Substitutions in a nanobody modelled against a BolA family regulator

The target was a BolA family transcriptional regulator from Gammaproteobacteria, and the binder was a 114-residue nanobody. All structures and binding effects described here were predicted by computation, and none was measured.

Target sequence: MNEIIIKNKIEEAIDCIDVQVMGDGYHFNVIVVAITFENLSRVRRQQLIYDIFAEEIKSGELHALSIKTLTPSEAAKV

Starting nanobody: QVQLQESGGGLVQAGGSLRLSCAASGSITSNIAMGWYRQAPGKQREFVAISHKTTTLAAGSVKGRFTISRDNAKNTVYLQMNSLEPEDTAVYYCNVFQSGLNYWGQGTQVTVSA

Backbone model:
């Protein structure tokens, strides 16, 4: 697994305004900004992202995935 | 920078309709999200509807009554508000999200009388 593969899989599954992936090939940190998050709880947003990688997590190809999920409003309040 | 111009607010009786418009100008890219938020007296600003590319989303409280649409050639977003209720009374704000930044309009008042 690498950052490009993770980013592409997220963008294929979700209409993303922004996706940032950083990692070392083993543990990845992900920030996703998407309009579909506006009506979802934070838990539901996280589950949606984890479901994309269910097989890779099960197989061990993706060991650790830390996810930050933001609505457009949340992303811009800084 | 992005500038927003809102229009279409006003006074309407319950059951009536209004159409809000918001035109964005300035440094506009193809990857913008455009939408509507509202703030009723004494309440926090709340999400109403948003559009990005072909994806749209409306808040549950307005689903089926409000429809968001956009004209990408004009960088303009619309909010068609049908079956208005007094509880929809609020200042409606246009929002644009582009390149990690939010831009807000000045707001347009919508008042729904019983």
């Amino acid at each position: 697994m690498n950052e490009i593969i993770i980013k592409n899989k997220i963008e294929e599954a979700i209409d993303c305004i922004d996706v940032q992936v950083m990692g070392d090939g083993y543990h990845f940190n992900v920030i996703v900004v998407a309009i579909t998050f506006e009506n979802l709880s934070r838990v539901r947003r996280q589950q949606l992202i984890y479901d994309i990688f269910a097989e890779e997590i099960k197989s061990g190809e993706l060991h650790a995935l830390s996810i930050k999920t933001l609505t457009p409003s949340e992303a811009a309040k800084v | 920078q992005v500038q927003l111009q809102e229009s279409g607010g006003g006074l309407v009786q319950a059951g009536g309709s209004l159409r809000l418009s918001c035109a964005a100008s300035g440094s506009i890219t193809s990857n913008i999200a455009m939408g509507w938020y509202r703030q009723a007296p004494g309440k926090q600003r709340e999400f109403v509807a948003i559009s990005h590319k072909t994806t749209t989303l409306a808040a549950g409280s307005v689903k089926g009554r409000f429809t968001i649409s956009r004209d990408n050639a004009k960088n303009t977003v619309y909010l068609q508000m049908n079956s208005l209720e007094p509880e929809d009374t609020a200042v409606y704000y246009c929002n644009v999200f582009q390149s990690g930044l939010n831009y807000w309009g000045q707001g347009t008042q919508v008042t729904v009388s019983a």

Residues are numbered sequentially along each chain, without an antibody numbering scheme. In the starting model, the nanobody's A33, I50, H52 and F97 lay against a nonpolar patch formed by target I17, V33, I35 and P72. In CDR2, H52 and T55 hydrogen-bonded to target D15, and the A58 backbone to target N39. Framework Y37 bonded to target E38 and S73, and N102 of CDR3 to the backbone of target P72. Each mutant was compared with the parent sequence, meaning the best design up to that point.

The first mutant combined L57D in CDR2 with G100R in CDR3, and the modelled interface deteriorated. L57 had rested against target T36 and N39, while G100 had grazed target A75 and A76. The mutant could not be placed reliably. An aspartate near the acidic target E38 may have been repelled, but the bulky arginine could equally have been responsible.

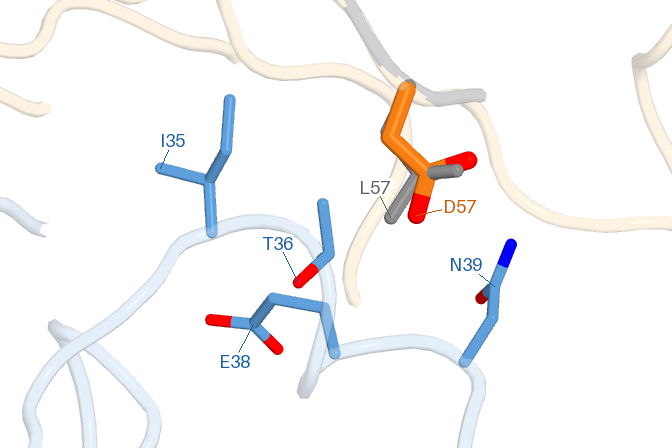
L57D near target I35, T36, E38 and N39, with the mutant laid onto the earlier pose (old side chain gray, new orange, target residues blue). Dashes in these pictures mark polar contacts in a single prediction; the text counts only contacts that most of the models share.

S51I with H52W, both in CDR2, was computed to be unfavorable. S51 had been marginal, but H52 had bonded to target D15 while lying against I17 and I35. No dependable pose emerged. The larger tryptophan may not have fitted that site, although it was not tested alone.

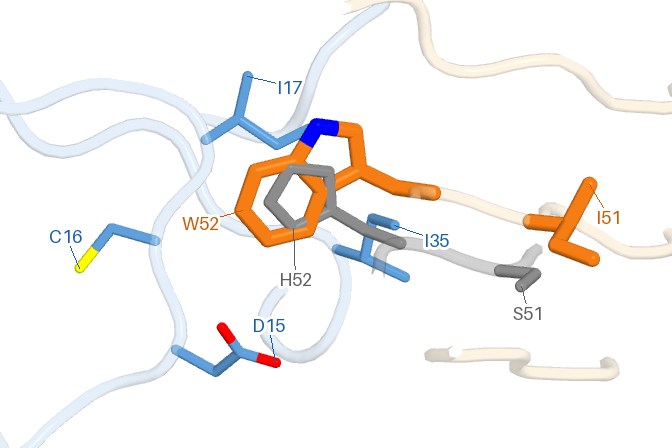
H52W and S51I beside target D15, C16, I17 and I35.

The CDR3 pair L101I and N102Q left the modelled interface essentially unchanged. Position 101 went from slight contact to none that persisted. Q102 stayed against target A76 and bonded to the backbone of A75 instead of P72, suggesting that a longer amide could do similar work. The parent sequence was retained.

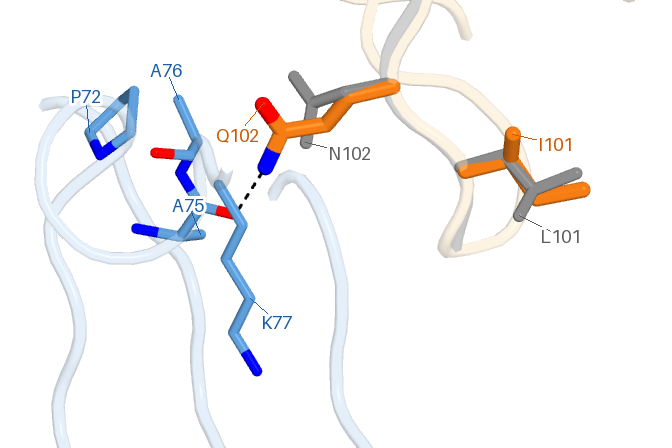
N102Q and L101I near target P72, A75, A76 and K77, with the old binder laid onto the new pose.

With I50F and A58Y in CDR2, the modelled interface deteriorated. I50 had fitted against target I35 and P72, and A58 had reached target N39 through its backbone. The mutant's position was uncertain, and either aromatic ring might have crowded the surface.

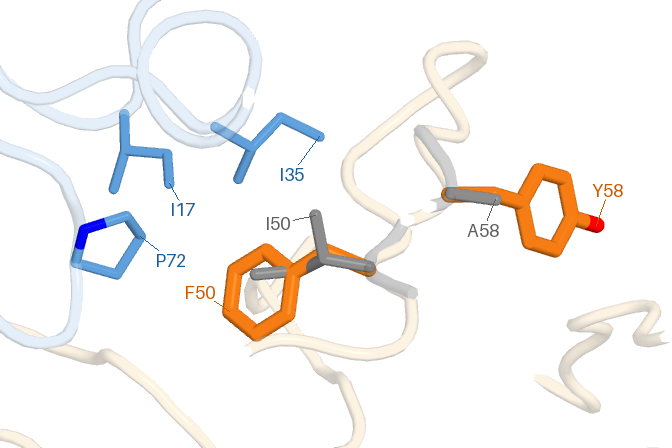
I50F and A58Y with target I17, I35 and P72.

T55I alone was computed to be unfavorable. This CDR2 threonine had both bonded to target D15 and leaned on I35, and the mutant lacked a credible pose. Isoleucine keeps the branched shape but is larger and has no hydroxyl, so threonine's compact, partly polar character probably mattered.

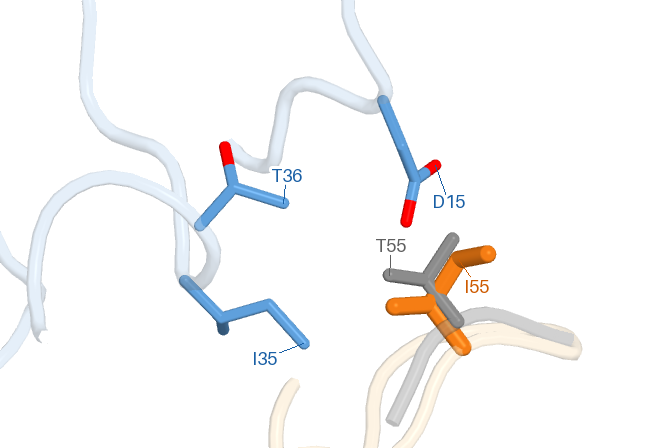
T55I beside target D15, I35 and T36.

Pairing A59P in CDR2 with N102D in CDR3 made the modelled interface deteriorate. A59 had only brushed target N39, whereas N102 had bonded to the target backbone at P72. No reliable arrangement was found. Aspartate cannot donate a hydrogen bond to a carbonyl as asparagine can, though proline might also have distorted its own loop.

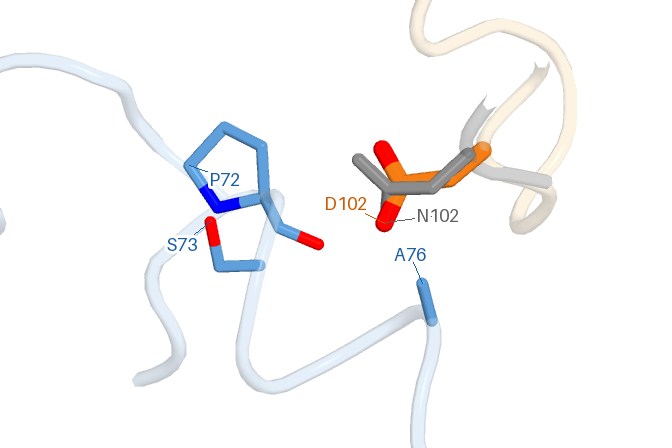
N102D near target P72, S73 and A76.

N31L in CDR1, together with A58T in CDR2, was computed to be unfavorable and left the pose unresolved. N31 had scarcely reached target I17, and A58 had bonded to target N39 through its backbone, which threonine shares. These contacts did not explain the result.

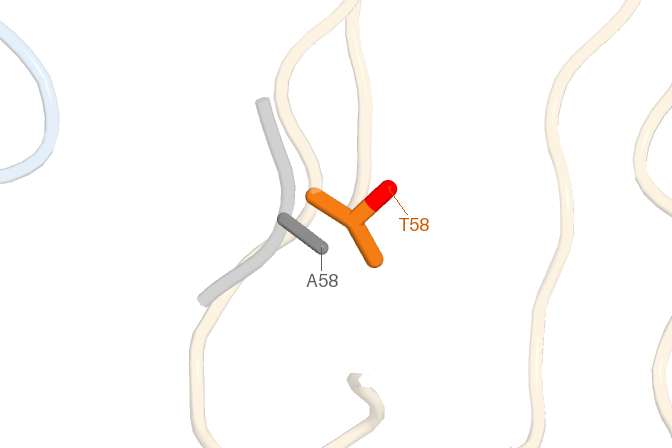
A58T, with no target residue close enough to be drawn.

S51F and L57F were introduced together in CDR2, and the modelled interface improved. F51 made no lasting target contact, while F57 lay against target I35 and E38 in place of leucine's T36 and N39. Framework Y37 gained contact with target A76, and the bond from A58 to target N39 disappeared, as did packing by F47 and H52. The nanobody seemed to have settled differently, and neither substitution could be credited alone. This mutant became the parent sequence.

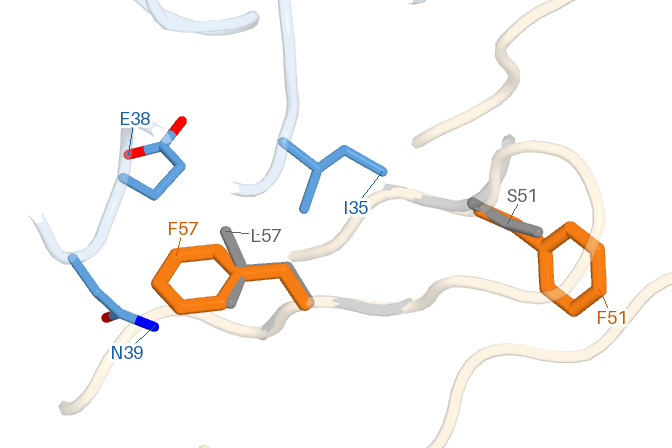
L57F and S51F with target I35, E38 and N39, the old binder laid onto the new pose.

F97L in CDR3 was computed to be favorable. In the parent sequence, F97 had met target I17, D18 and A75. Leucine kept I17 and D18 and exchanged A75 for V33, and the G100 backbone gained a hydrogen bond to target D18, although N31 and T55 lost their bonds to the target. The smaller side chain plausibly let CDR3 sit closer to the target's strands. L97 was carried forward.

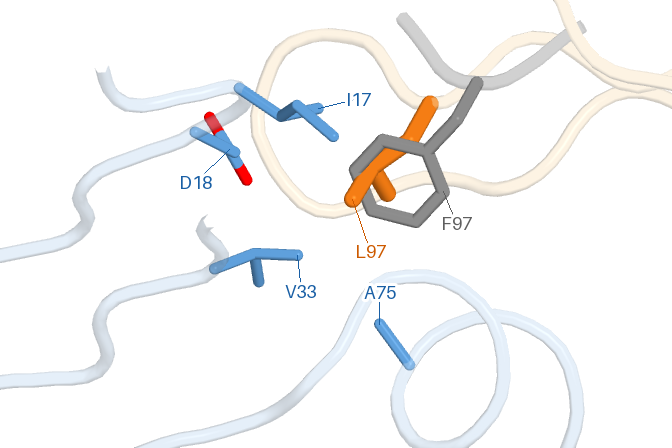
F97L among target I17, D18, V33 and A75.

With N102L, the modelled interface deteriorated sharply. By this stage the CDR3 asparagine had been bonding to the backbone of target A75 while resting on A76, and the mutant had no trustworthy pose. Leucine is similar in size but cannot hydrogen-bond through its side chain, which suggested that the amide was important.

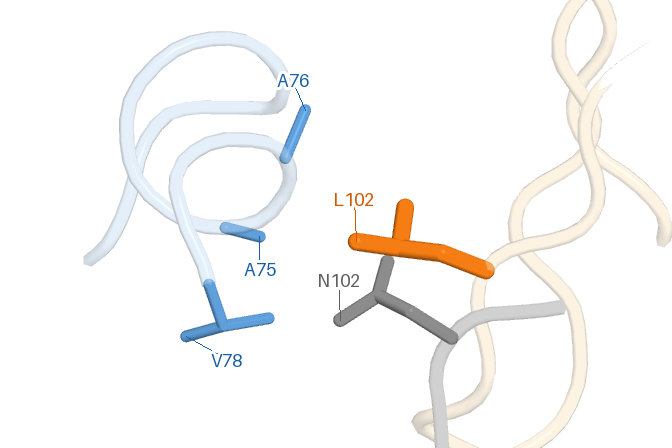
N102L beside target A75, A76 and V78.

A33G in CDR1 with N102K in CDR3 was computed to be strongly unfavorable, and the complex was poorly defined. Glycine removed the methyl group that had met target I17, and lysine replaced the amide at target A75 with a long, charged chain. Either change could have been costly.

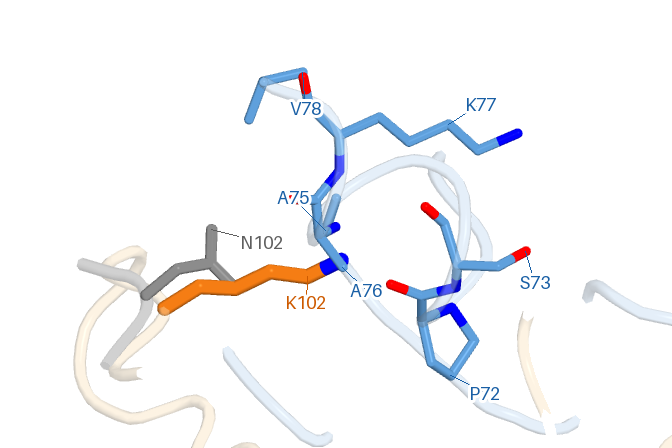
N102K near target P72, S73 and A75 through V78, with the mutant laid onto the earlier pose.

K53R in CDR2 made no appreciable difference to the modelled interface. Both side chains formed a salt bridge with target D15, so either positive charge appeared to serve. N31 gained bonds to the target backbone, while Y37 and L97 each gave up some contact. Lysine was kept.

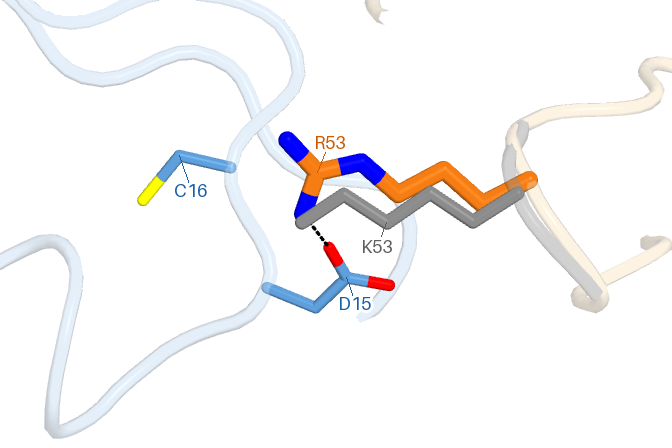
K53R next to target D15 and C16.

S99H in CDR3 was computed to be about neutral and was not adopted. Serine had skimmed target D18 and Q20, and histidine skimmed only D18, so the ring apparently found nothing to engage.

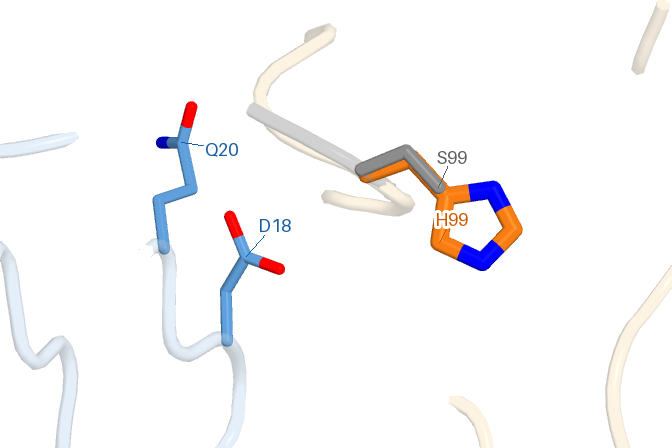
S99H near target D18 and Q20.

The modelled interface deteriorated with T55Y in CDR2. Threonine, no longer bonded to target D15, had still lain against I35, whereas tyrosine rested on D15 instead. As with isoleucine earlier, a larger side chain seemed ill suited to this position, even one bearing a hydroxyl.

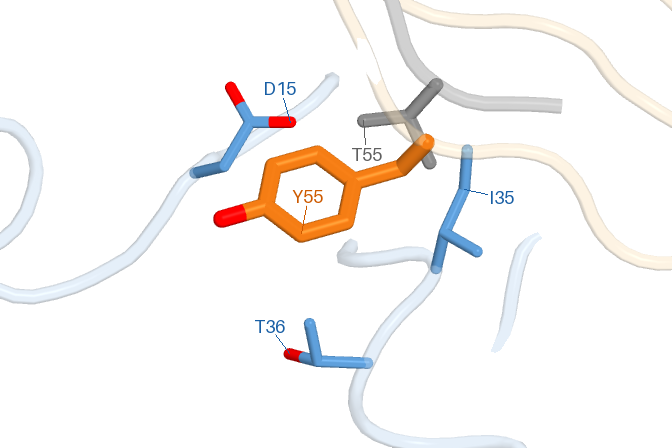
T55Y with target D15, I35 and T36.

Combining S99N and L101I in CDR3 improved the modelled interface. N99 bonded to target D18 through its backbone, where serine had made only glancing contact, and position 101 had no stable contact before or after. A subtle change in loop shape was a possible cause, but the two substitutions were not separated. Both entered the parent sequence.

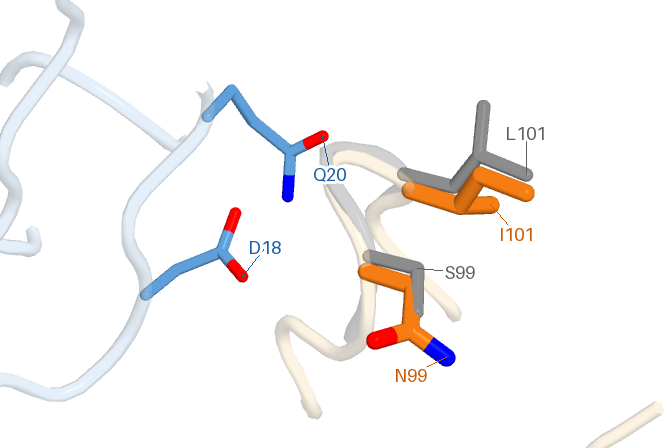
S99N and L101I with target D18 and Q20.

T55S in CDR2 with G100D in CDR3 was computed to be very unfavorable, with no convincing pose. Serine lacks the methyl group of the threonine that had met target I35. Aspartate put a negative charge where the glycine backbone had bonded to target D18, so repulsion or lost flexibility was also plausible.

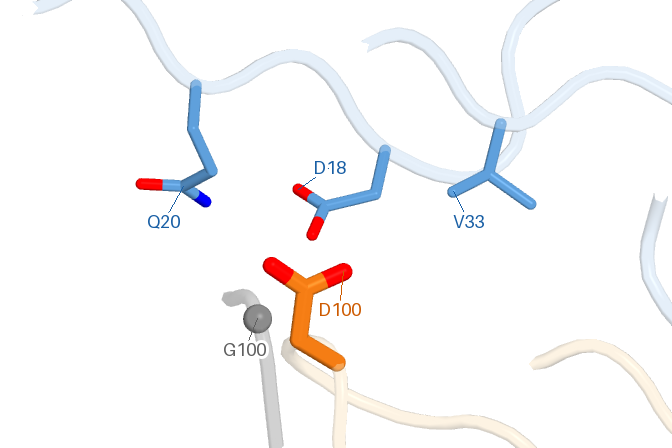
G100D near target D18, Q20 and V33.

F57S in CDR2 improved the modelled interface and was retained. The ring that had covered target I35 and E38 gave way to a hydroxyl bonded to E38, and framework Y37 gained contact with target V78. Phenylalanine was therefore dispensable here. A small neutral donor appeared to suit the glutamate, consistent with the earlier poor showing of the aspartate-containing mutant.

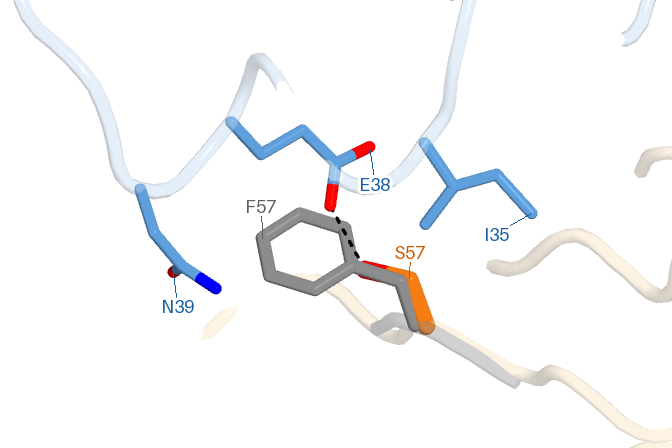
F57S beside target I35, E38 and N39.

The best design carried S51F, L57S, F97L, S99N and L101I. Its modelled interface was greatly improved over the start, although the prediction carried only moderate confidence.

Final nanobody: QVQLQESGGGLVQAGGSLRLSCAASGSITSNIAMGWYRQAPGKQREFVAIFHKTTTSAAGSVKGRFTISRDNAKNTVYLQMNSLEPEDTAVYYCNVLQNGINYWGQGTQVTVSA

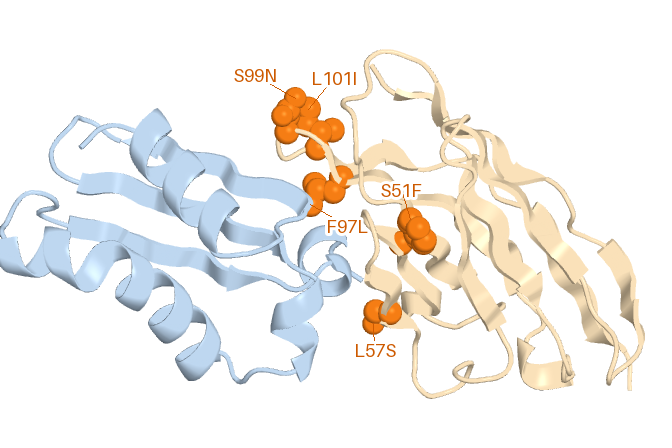
The final complex, with the target pale blue, the binder pale orange and the side chains that differ from the start as orange spheres.

Taken together, the predictions favored modestly sized side chains over the target's nonpolar patch: binder A33 and H52 on I17, I50 on I35 and P72, T55 on I35, and leucine rather than phenylalanine at 97 on I17 and V33. The acidic residues around that patch were met by lysine or arginine at 53 for D15, serine at 57 for E38, and the backbones of N99 and G100 for D18. Near the target's C terminus, the models favored a neutral amide at 102 to bond to the backbone, while framework Y37, R45, F47 and W104 together covered target S73, A76 and V78.

The clearest things to avoid were leucine at binder position 102 and larger side chains at 55. Aromatic bulk at 50, 52 or 58, aspartate at 57, 100 or 102, arginine at 100, lysine at 102 and glycine at 33 also appeared in mutants computed to be unfavorable, but always beside another substitution, so those cautions are less certain.